Biochemist: What surface does this nanobody cover on its target, subunit IIA of the PTS lactose/cellobiose transporter from Bacillales?

The target sequence is: MTIDVEVFMPLITEASQAKTLAYRALGLAKEQDVQGYEAGIADAKKHLIAAHKKQTELLQLNSREQQTDINIYVIHAMDHVTNAQMICDMAQELAELHLENKS

The starting nanobody is: EVQLVESGGGVVQPGGSLRLSCAASGFTISRSRMYWYRQAAGIERELIASINSGGGAQYVDSVKGRFTISRDNSENTMYLQMNSLRAEDTGLYYCAAFVPIDRENGILRLYWGQGTLVTVSS

Backbone model:
Amino acid sequence: MTIDVEVFMPLITEASQAKTLAYRALGLAKEQDVQGYEAGIADAKKHLIAAHKKQTELLQLNSREQQTDINIYVIHAMDHVTNAQMICDMAQELAELHLENKS
Amino acid sequence: EVQLVESGGGVVQPGGSLRLSCAASGFTISRSRMYWYRQAAGIERELIASINSGGGAQYVDSVKGRFTISRDNSENTMYLQMNSLRAEDTGLYYCAAFVPIDRENGILRLYWGQGTLVTVSS
Repeated sequence: MTIDVEVFMPLITEASQAKTLAYRALGLAKEQDVQGYEAGIADAKKHLIAAHKKQTELLQLNSREQQTDINIYVIHAMDHVTNAQMICDMAQELAELHLENKS
Repeated sequence: EVQLVESGGGVVQPGGSLRLSCAASGFTISRSRMYWYRQAAGIERELIASINSGGGAQYVDSVKGRFTISRDNSENTMYLQMNSLRAEDTGLYYCAAFVPIDRENGILRLYWGQGTLVTVSS
């Protein structure tokens, strides 16, 4: 079975949105906007949760009922999710340092 | 033939540590996207950690900071170091890997191990 664009593009979309929101949240923390930072990082995490949920749904289908073969574009999309998680984690650590040092 | 064999499971007290191994044969793990999943009784498998072809690791919030995924390409083996174990970590732990099955068309297949049991109890 071949996975089409409707499977892998949502992963890329959610990962991209999470990255954008994490960078924006870090910027808000650098300007000491605590509420803006907290709202932004929470929103970024919601997109990561959605991306992980979609990835898990695909992998669970492969694991239990049907061996679903995937194409390399799905692997690429999963790497976008990994990168977005790392960026969000680093942005949060850096943001919290900026907020601690100024408060 | 592609095989993944988990080992290292056992009974451990809360707060303890275990290291799980996933030995691969029939393919080289160095550039494979690989995963650790766990399954508690009566619940669907849940992703807990992944490692991509470049070594980038990803963890769910419930294990972040306590578990570490890694691989040793010379032993063709992936590991899960589990520290600060809790009762809710009890379950059957599986590894999985995407392995190319049709390079001309860029198609991969997900292969699973049979699992290794981890029990966290006093």

Structural biologist: It covers two helical stretches and the short strand between them, roughly target residues 52 to 89. Hydrophobic L59, I70, I75 and M78 lie there alongside acidic D69 and D79. Numbering runs sequentially along each chain and follows no antibody scheme. Every structure and binding outcome here is computed, not measured.

Biochemist: The first step changes the nanobody's R to Y at position 33, in CDR1. What happens?

Structural biologist: Predicted affinity is essentially unchanged, so the start remains the parent sequence. Arginine forms a salt bridge with target D79 and hydrogen bonds to T82 and the M78 backbone. Tyrosine instead hydrogen bonds to D79 and lies against I75 and M78, while binder Q58 loses its hydrogen bonds. The gains and losses seem to cancel.

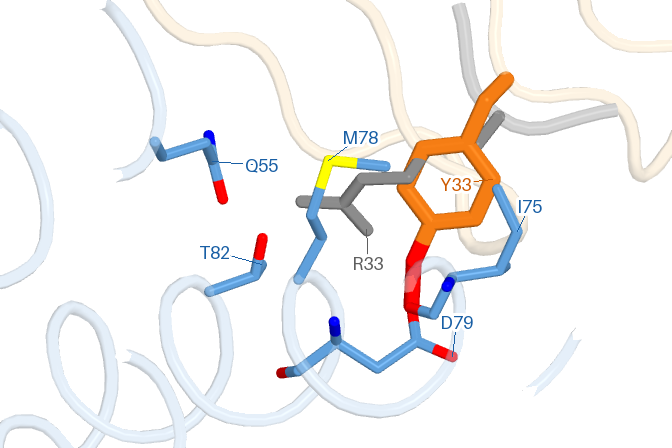
R to Y at position 33 near target I75, M78 and D79, with the old side chain gray, the new one orange and target residues blue. Here and below, any dashes link polar atoms that lie close in one sampled model; the text follows the consensus of the predictions, so the two can differ.

Biochemist: What about R to K at position 33 with Q to K at position 58, in CDR2?

Structural biologist: Predicted binding is weaker. In the parent sequence, R33 pairs with target D79, and Q58 lies against target H52, V81, T82 and Q85. The variant cannot be placed reliably, so what the lysines do is unclear.

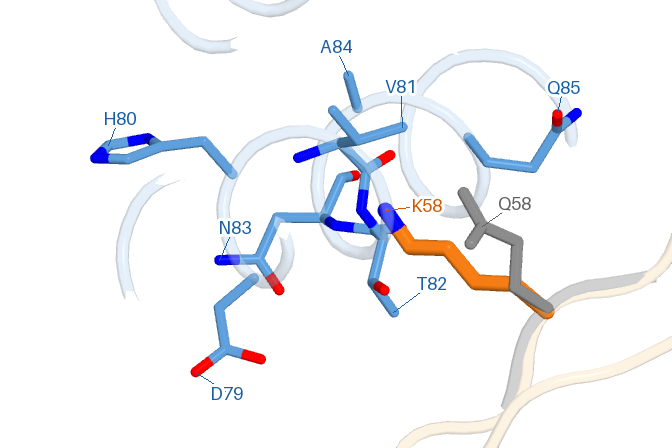
Q to K at position 58, overlaid on the parent's pose near target V81, T82 and Q85.

Biochemist: And Y to L at position 35, in CDR1, with F to Y at position 98, in CDR3?

Structural biologist: Predicted affinity increases, and this becomes the parent sequence. Leucine keeps the contact with target L59. Y98 still meets target I70 and I75, giving up M78 but adding a hydrogen bond to N62 that phenylalanine's ring cannot make. Framework Y37 also gains a hydrogen bond to the target's L59 backbone. Either substitution could be responsible.

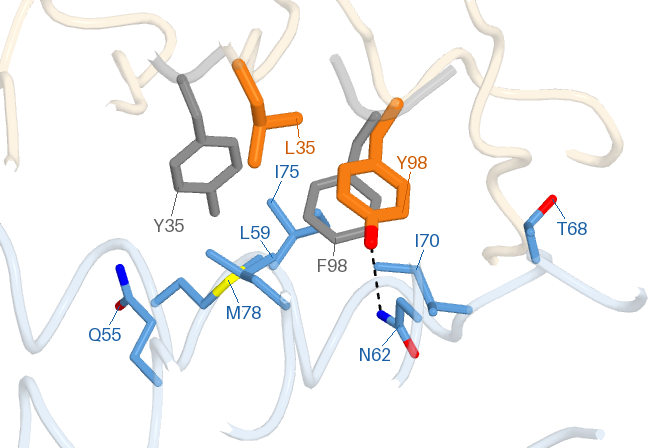
F to Y at position 98 and Y to L at position 35, near target L59, N62, I70 and I75.

Biochemist: Next comes Q to Y at position 58 with I to R at position 107, in CDR3.

Structural biologist: That is a poorer predicted binder. R107 turns a simple contact with target D69 into a salt bridge, but Y58 trades glutamine's hydrogen bonds to target H52, Q55 and T82 for one to T56. Those losses may outweigh the new charge pair.

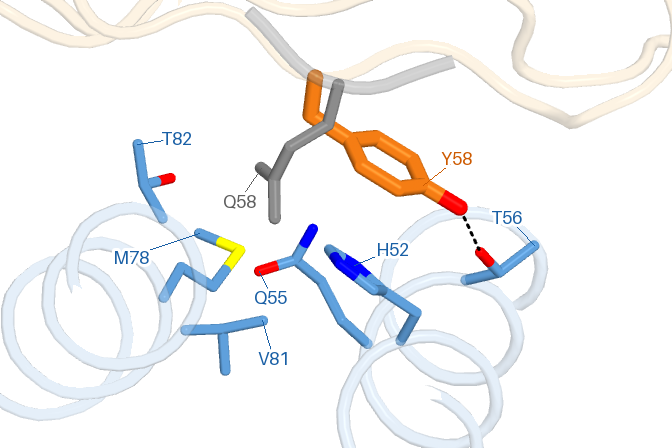
Q to Y at position 58, near target H52, Q55, T56 and T82.

Biochemist: What does R to Y at position 33 do in the current parent sequence?

Structural biologist: It outperforms in silico and is carried forward. The salt bridge to target D79 goes, while the ring rests on I75 and M78 and the hydroxyl bonds to Q55. The same substitution makes no difference in the starting design, so its value appears to depend on binder positions 35 and 98.

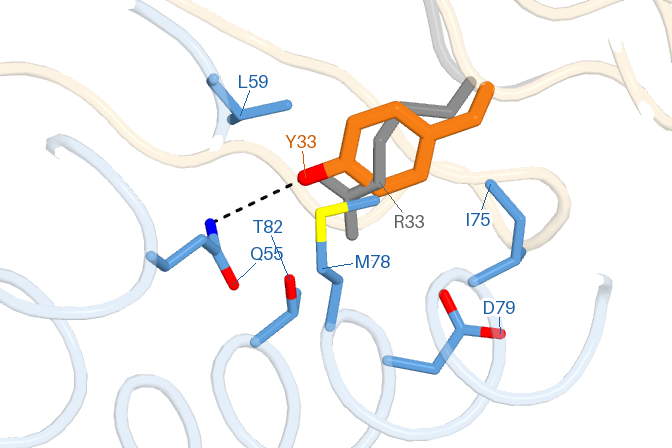
R to Y at position 33, near target Q55, I75, M78 and D79.

Biochemist: Now take Y to R at position 33, L to Y at position 35, A to P at position 57 and Q to L at position 58.

Structural biologist: Predicted affinity decreases sharply. R33 recovers its salt bridge to target D79, but L58 cannot make glutamine's side-chain hydrogen bonds. Binder Y37 and N52 also lose their bonds to target L59 and D79, respectively. No single substitution can be blamed.

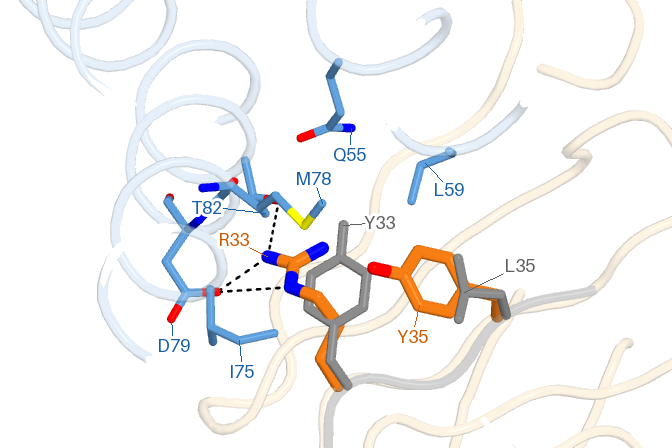
Y to R at position 33 and L to Y at position 35, near target L59, M78 and D79.

Biochemist: How about L to Y at position 35, G to I at position 56, A to T at position 57 and Q to Y at position 58?

Structural biologist: Predicted binding is much weaker. I56 adds packing against target T82 and M86, yet Y58 drops the hydrogen bonds to target Q55 and T82, and binder Y33 shifts from target M78 toward D79. The extra bulk may disturb the fit.

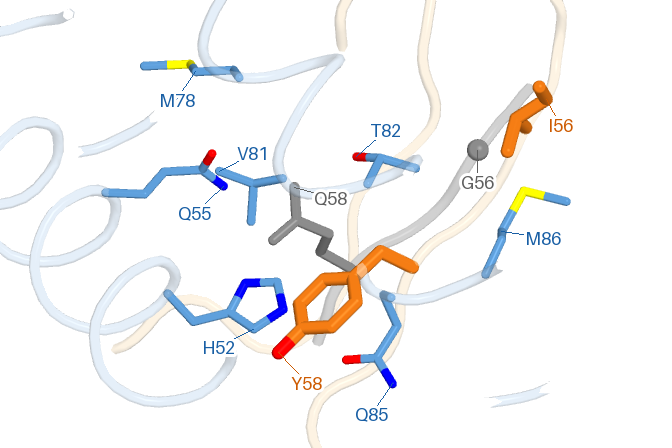
Q to Y at position 58 and G to I at position 56, near target H52, T82, Q85 and M86.

Biochemist: And N to Y at position 52, in CDR2, with L to H at position 110, in CDR3?

Structural biologist: It underperforms badly in silico. The small N52 hydrogen bonds to target D79, and L110 only grazes target N62 and T68. Rings may not fit there, but there is no dependable model of the variant complex to show it.

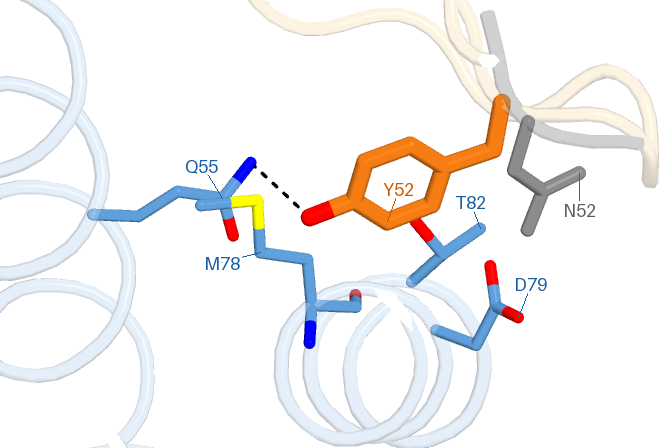
N to Y at position 52, near target M78, D79 and T82.

Biochemist: The next step combines L to F at position 35, S to R at position 53, G to P at position 56 and A to P at position 57.

Structural biologist: This is a better predicted binder and the new parent sequence. In CDR2, R53 forms a salt bridge with target D79, where serine has no lasting contact. P56 meets target Q85, P57 has no steady partner, and F35 stays on target L59. Binder Y33 gains hydrogen bonds to target D79 and the M78 backbone, although binder N52 loses its bond to that aspartate. The prolines may also stiffen the loop, but the credit belongs to the whole set.

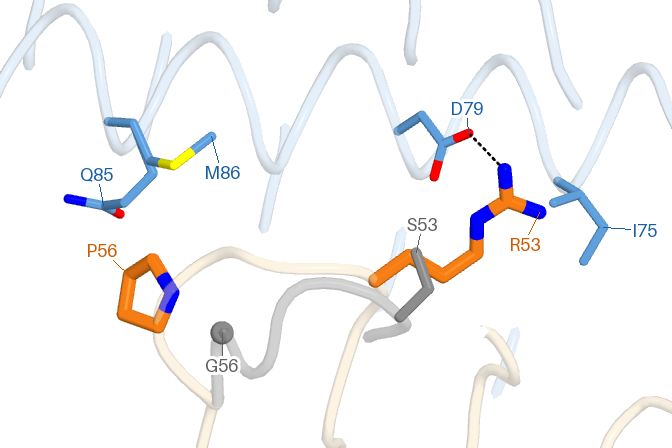
G to P at position 56 and S to R at position 53, near target D79 and Q85, with the old binder overlaid on the new pose.

Biochemist: What follows from P to I at position 56 and I to L at position 107?

Structural biologist: Predicted affinity decreases. Position 56 moves from target Q85 to T82 and M86, while position 107 leaves target D69 and merely brushes I70 and N71. Binder Y33 also loses its new hydrogen bonds, which may be part of the cost.

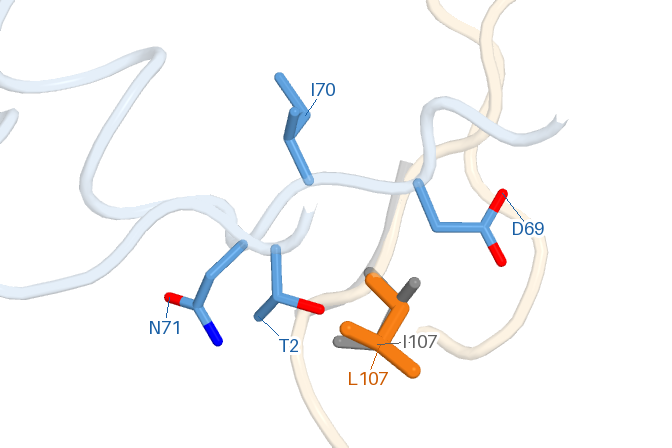
I to L at position 107, near target D69, I70 and N71.

Biochemist: Consider N to L at position 52, N to Y at position 105, I to H at position 107 and L to Y at position 110.

Structural biologist: That is a far poorer predicted binder. In the parent sequence, N52 hydrogen bonds to target T82, I107 touches target D69, and L110 lies against target N62 with its backbone bonded to T68. N105 hardly participates. The variant's placement is too uncertain to say which contacts fail.

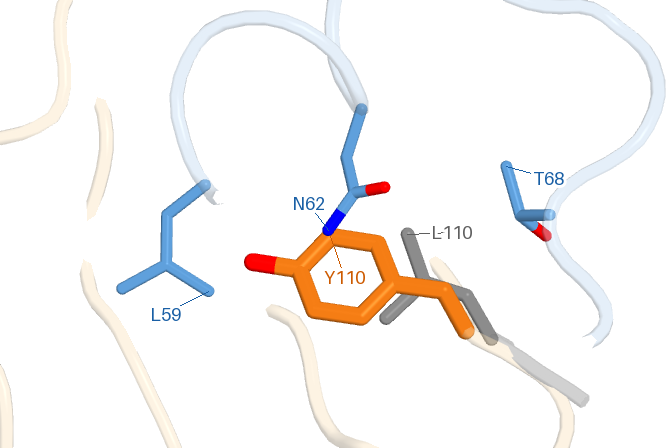
L to Y at position 110, near target L59, N62 and T68.

Biochemist: What about L to H at position 108 alone, in CDR3?

Structural biologist: Predicted binding is weaker. Histidine keeps both the backbone hydrogen bond to target I70 and the contacts with I72 and I75. A polar ring probably suits these isoleucines less well than leucine does, and binder Y37 and L110 also lose contacts with target N62.

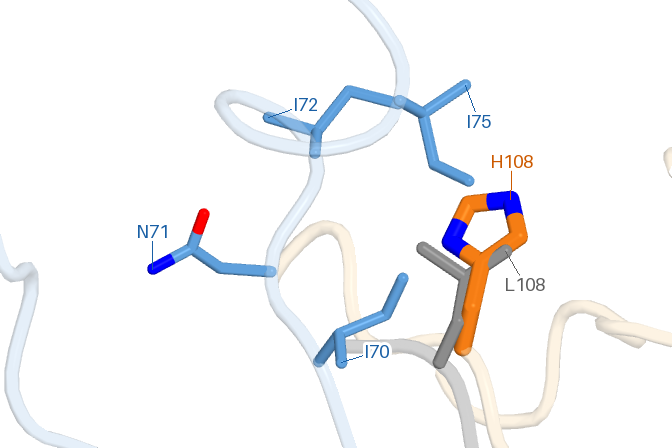
L to H at position 108, near target I70, I72 and I75.

Biochemist: Then G to I at position 55, Y to N at position 98, N to A at position 105 and L to T at position 110?

Structural biologist: Predicted affinity decreases greatly, and no trustworthy arrangement emerges. G55 and N105 are peripheral in the parent sequence, whereas Y98 covers target I70, I75 and M78, and L110 meets target N62. Smaller polar side chains plausibly sacrifice that packing.

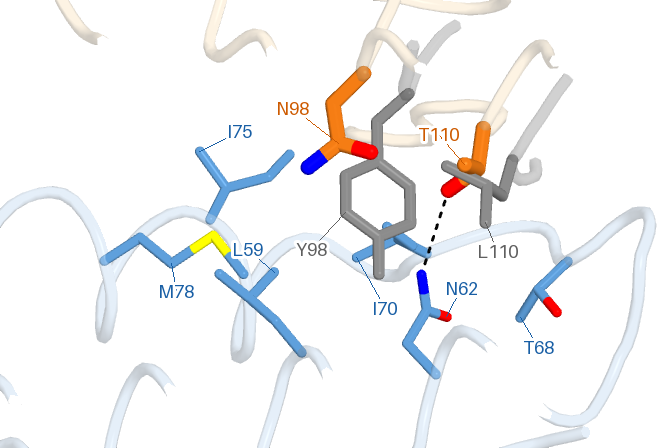
Y to N at position 98 and L to T at position 110, near target N62, I70, I75 and M78.

Biochemist: And Y to S at position 33, R to H at position 53, G to E at position 55 and Y to S at position 98?

Structural biologist: The variant underperforms by a wide margin in silico. It removes the rings covering target I75 and M78, along with the arginine paired with D79, and adds an acid to CDR2. Any of these could hurt, though its binding geometry is unresolved.

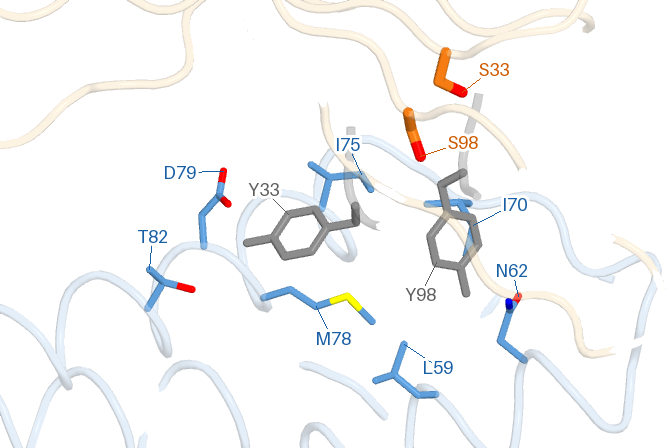
Y to S at positions 98 and 33, near target N62, I75, M78 and D79.

Biochemist: What does R to W at position 109, in CDR3, do by itself?

Structural biologist: Predicted binding is far weaker. Arginine lies against target D69 and forms a salt bridge that bulky, neutral tryptophan cannot. The new complex is not reliably modelled, but this lone substitution suggests that the charge pair matters.

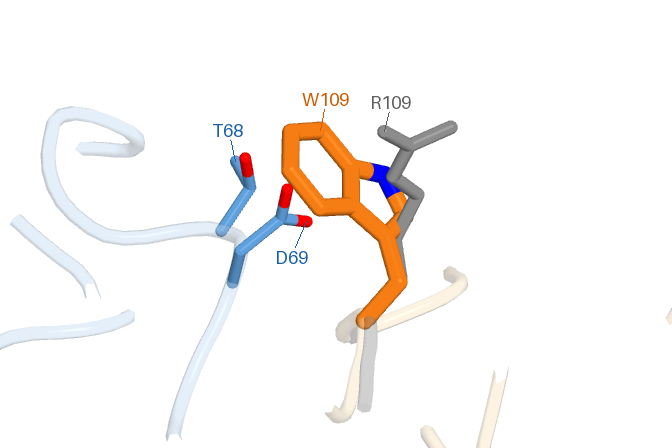
R to W at position 109, overlaid on the parent's pose near target T68 and D69.

Biochemist: How do R to K at position 53 and L to I at position 108 fare?

Structural biologist: They give a poorer predicted binder. K53 keeps the salt bridge to target D79, and I108 keeps the backbone bond to target I70 and the packing on I72 and I75. Binder R109 loses its packing on target D69, but other contacts are gained, so the result has no clear explanation.

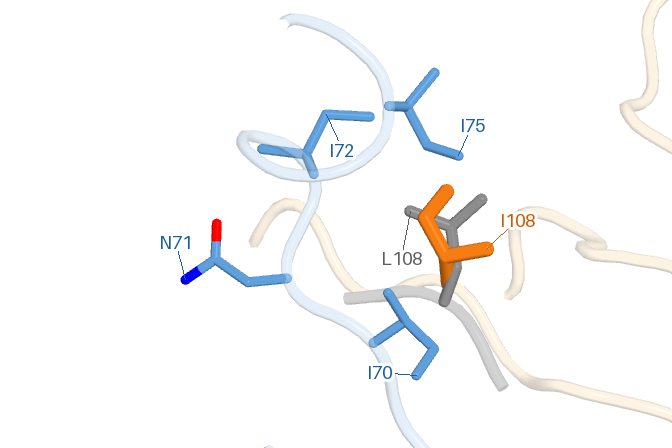
L to I at position 108, near target I70, I72 and I75.

Biochemist: And F to Y at position 35 with Y to F at position 98?

Structural biologist: Predicted affinity decreases. Both rings keep their hydrophobic partners, but F98 lacks the hydroxyl that bonds to target N62, and binder Y37, L110 and W112 lose contacts with that residue too. This points to the network around it, although the added hydroxyl at position 35 may contribute.

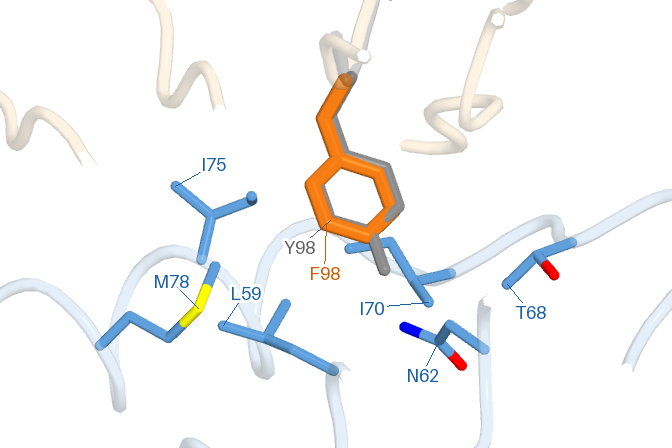
Y to F at position 98, near target N62, I70, I75 and M78.

Biochemist: What about S to V at position 50 and Q to L at position 58, both in CDR2?

Structural biologist: Predicted binding is about the same, and the parent sequence stays. V50 rests on target L59, which serine only skims, while L58 keeps target H52 and adds Q55. By now Q58 makes no steady hydrogen bonds to the target, which may be why replacing it is tolerated.

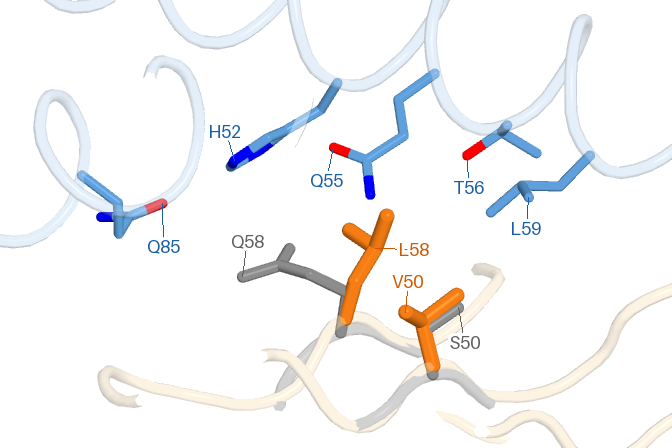
Q to L at position 58 and S to V at position 50, near target H52, Q55 and L59.

Biochemist: Which design comes out best overall?

Structural biologist: The one from step nine, which differs from the start by carrying Y33, F35, R53, P56, P57 and Y98. Its predicted binding is far stronger than the start's, with moderate confidence in the modelled interface.

Its sequence is: EVQLVESGGGVVQPGGSLRLSCAASGFTISRSYMFWYRQAAGIERELIASINRGGPPQYVDSVKGRFTISRDNSENTMYLQMNSLRAEDTGLYYCAAYVPIDRENGILRLYWGQGTLVTVSS

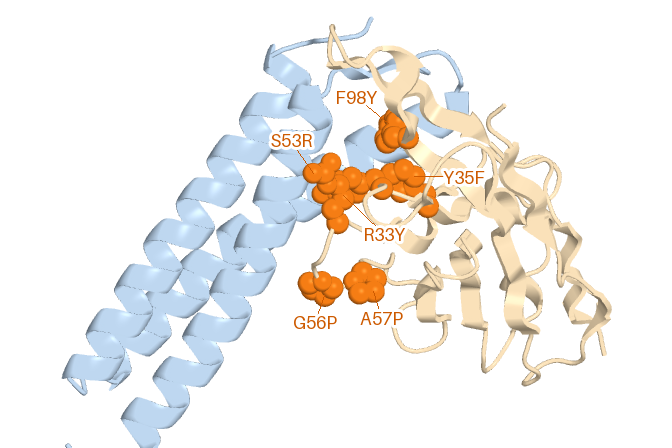
The whole final complex, with the target pale blue, the binder pale orange and side chains that differ from the start as orange spheres.

Biochemist: So what does this target want from a binder?

Structural biologist: The predictions favor hydrophobic cover with hydrogen bonds at its edges. Binder Y33 and Y98 cover target I75 and M78 while reaching D79 and N62, respectively. Binder F35 and framework L47 sit on target L59, with framework Y37 bonding to its backbone. CDR3 runs along the target strand through backbone bonds from G106, L108 and L110, with leucine preferred at position 108. Arginines at binder positions 53 and 109 answer target D79 and D69.

They disfavor tryptophan at position 109 and histidine at position 108, each seen in isolation. Small polar residues at positions 33 and 98, tyrosine at position 35 or 58, and replacements of N52 or L110 also look best avoided, though that evidence comes only from combined substitutions.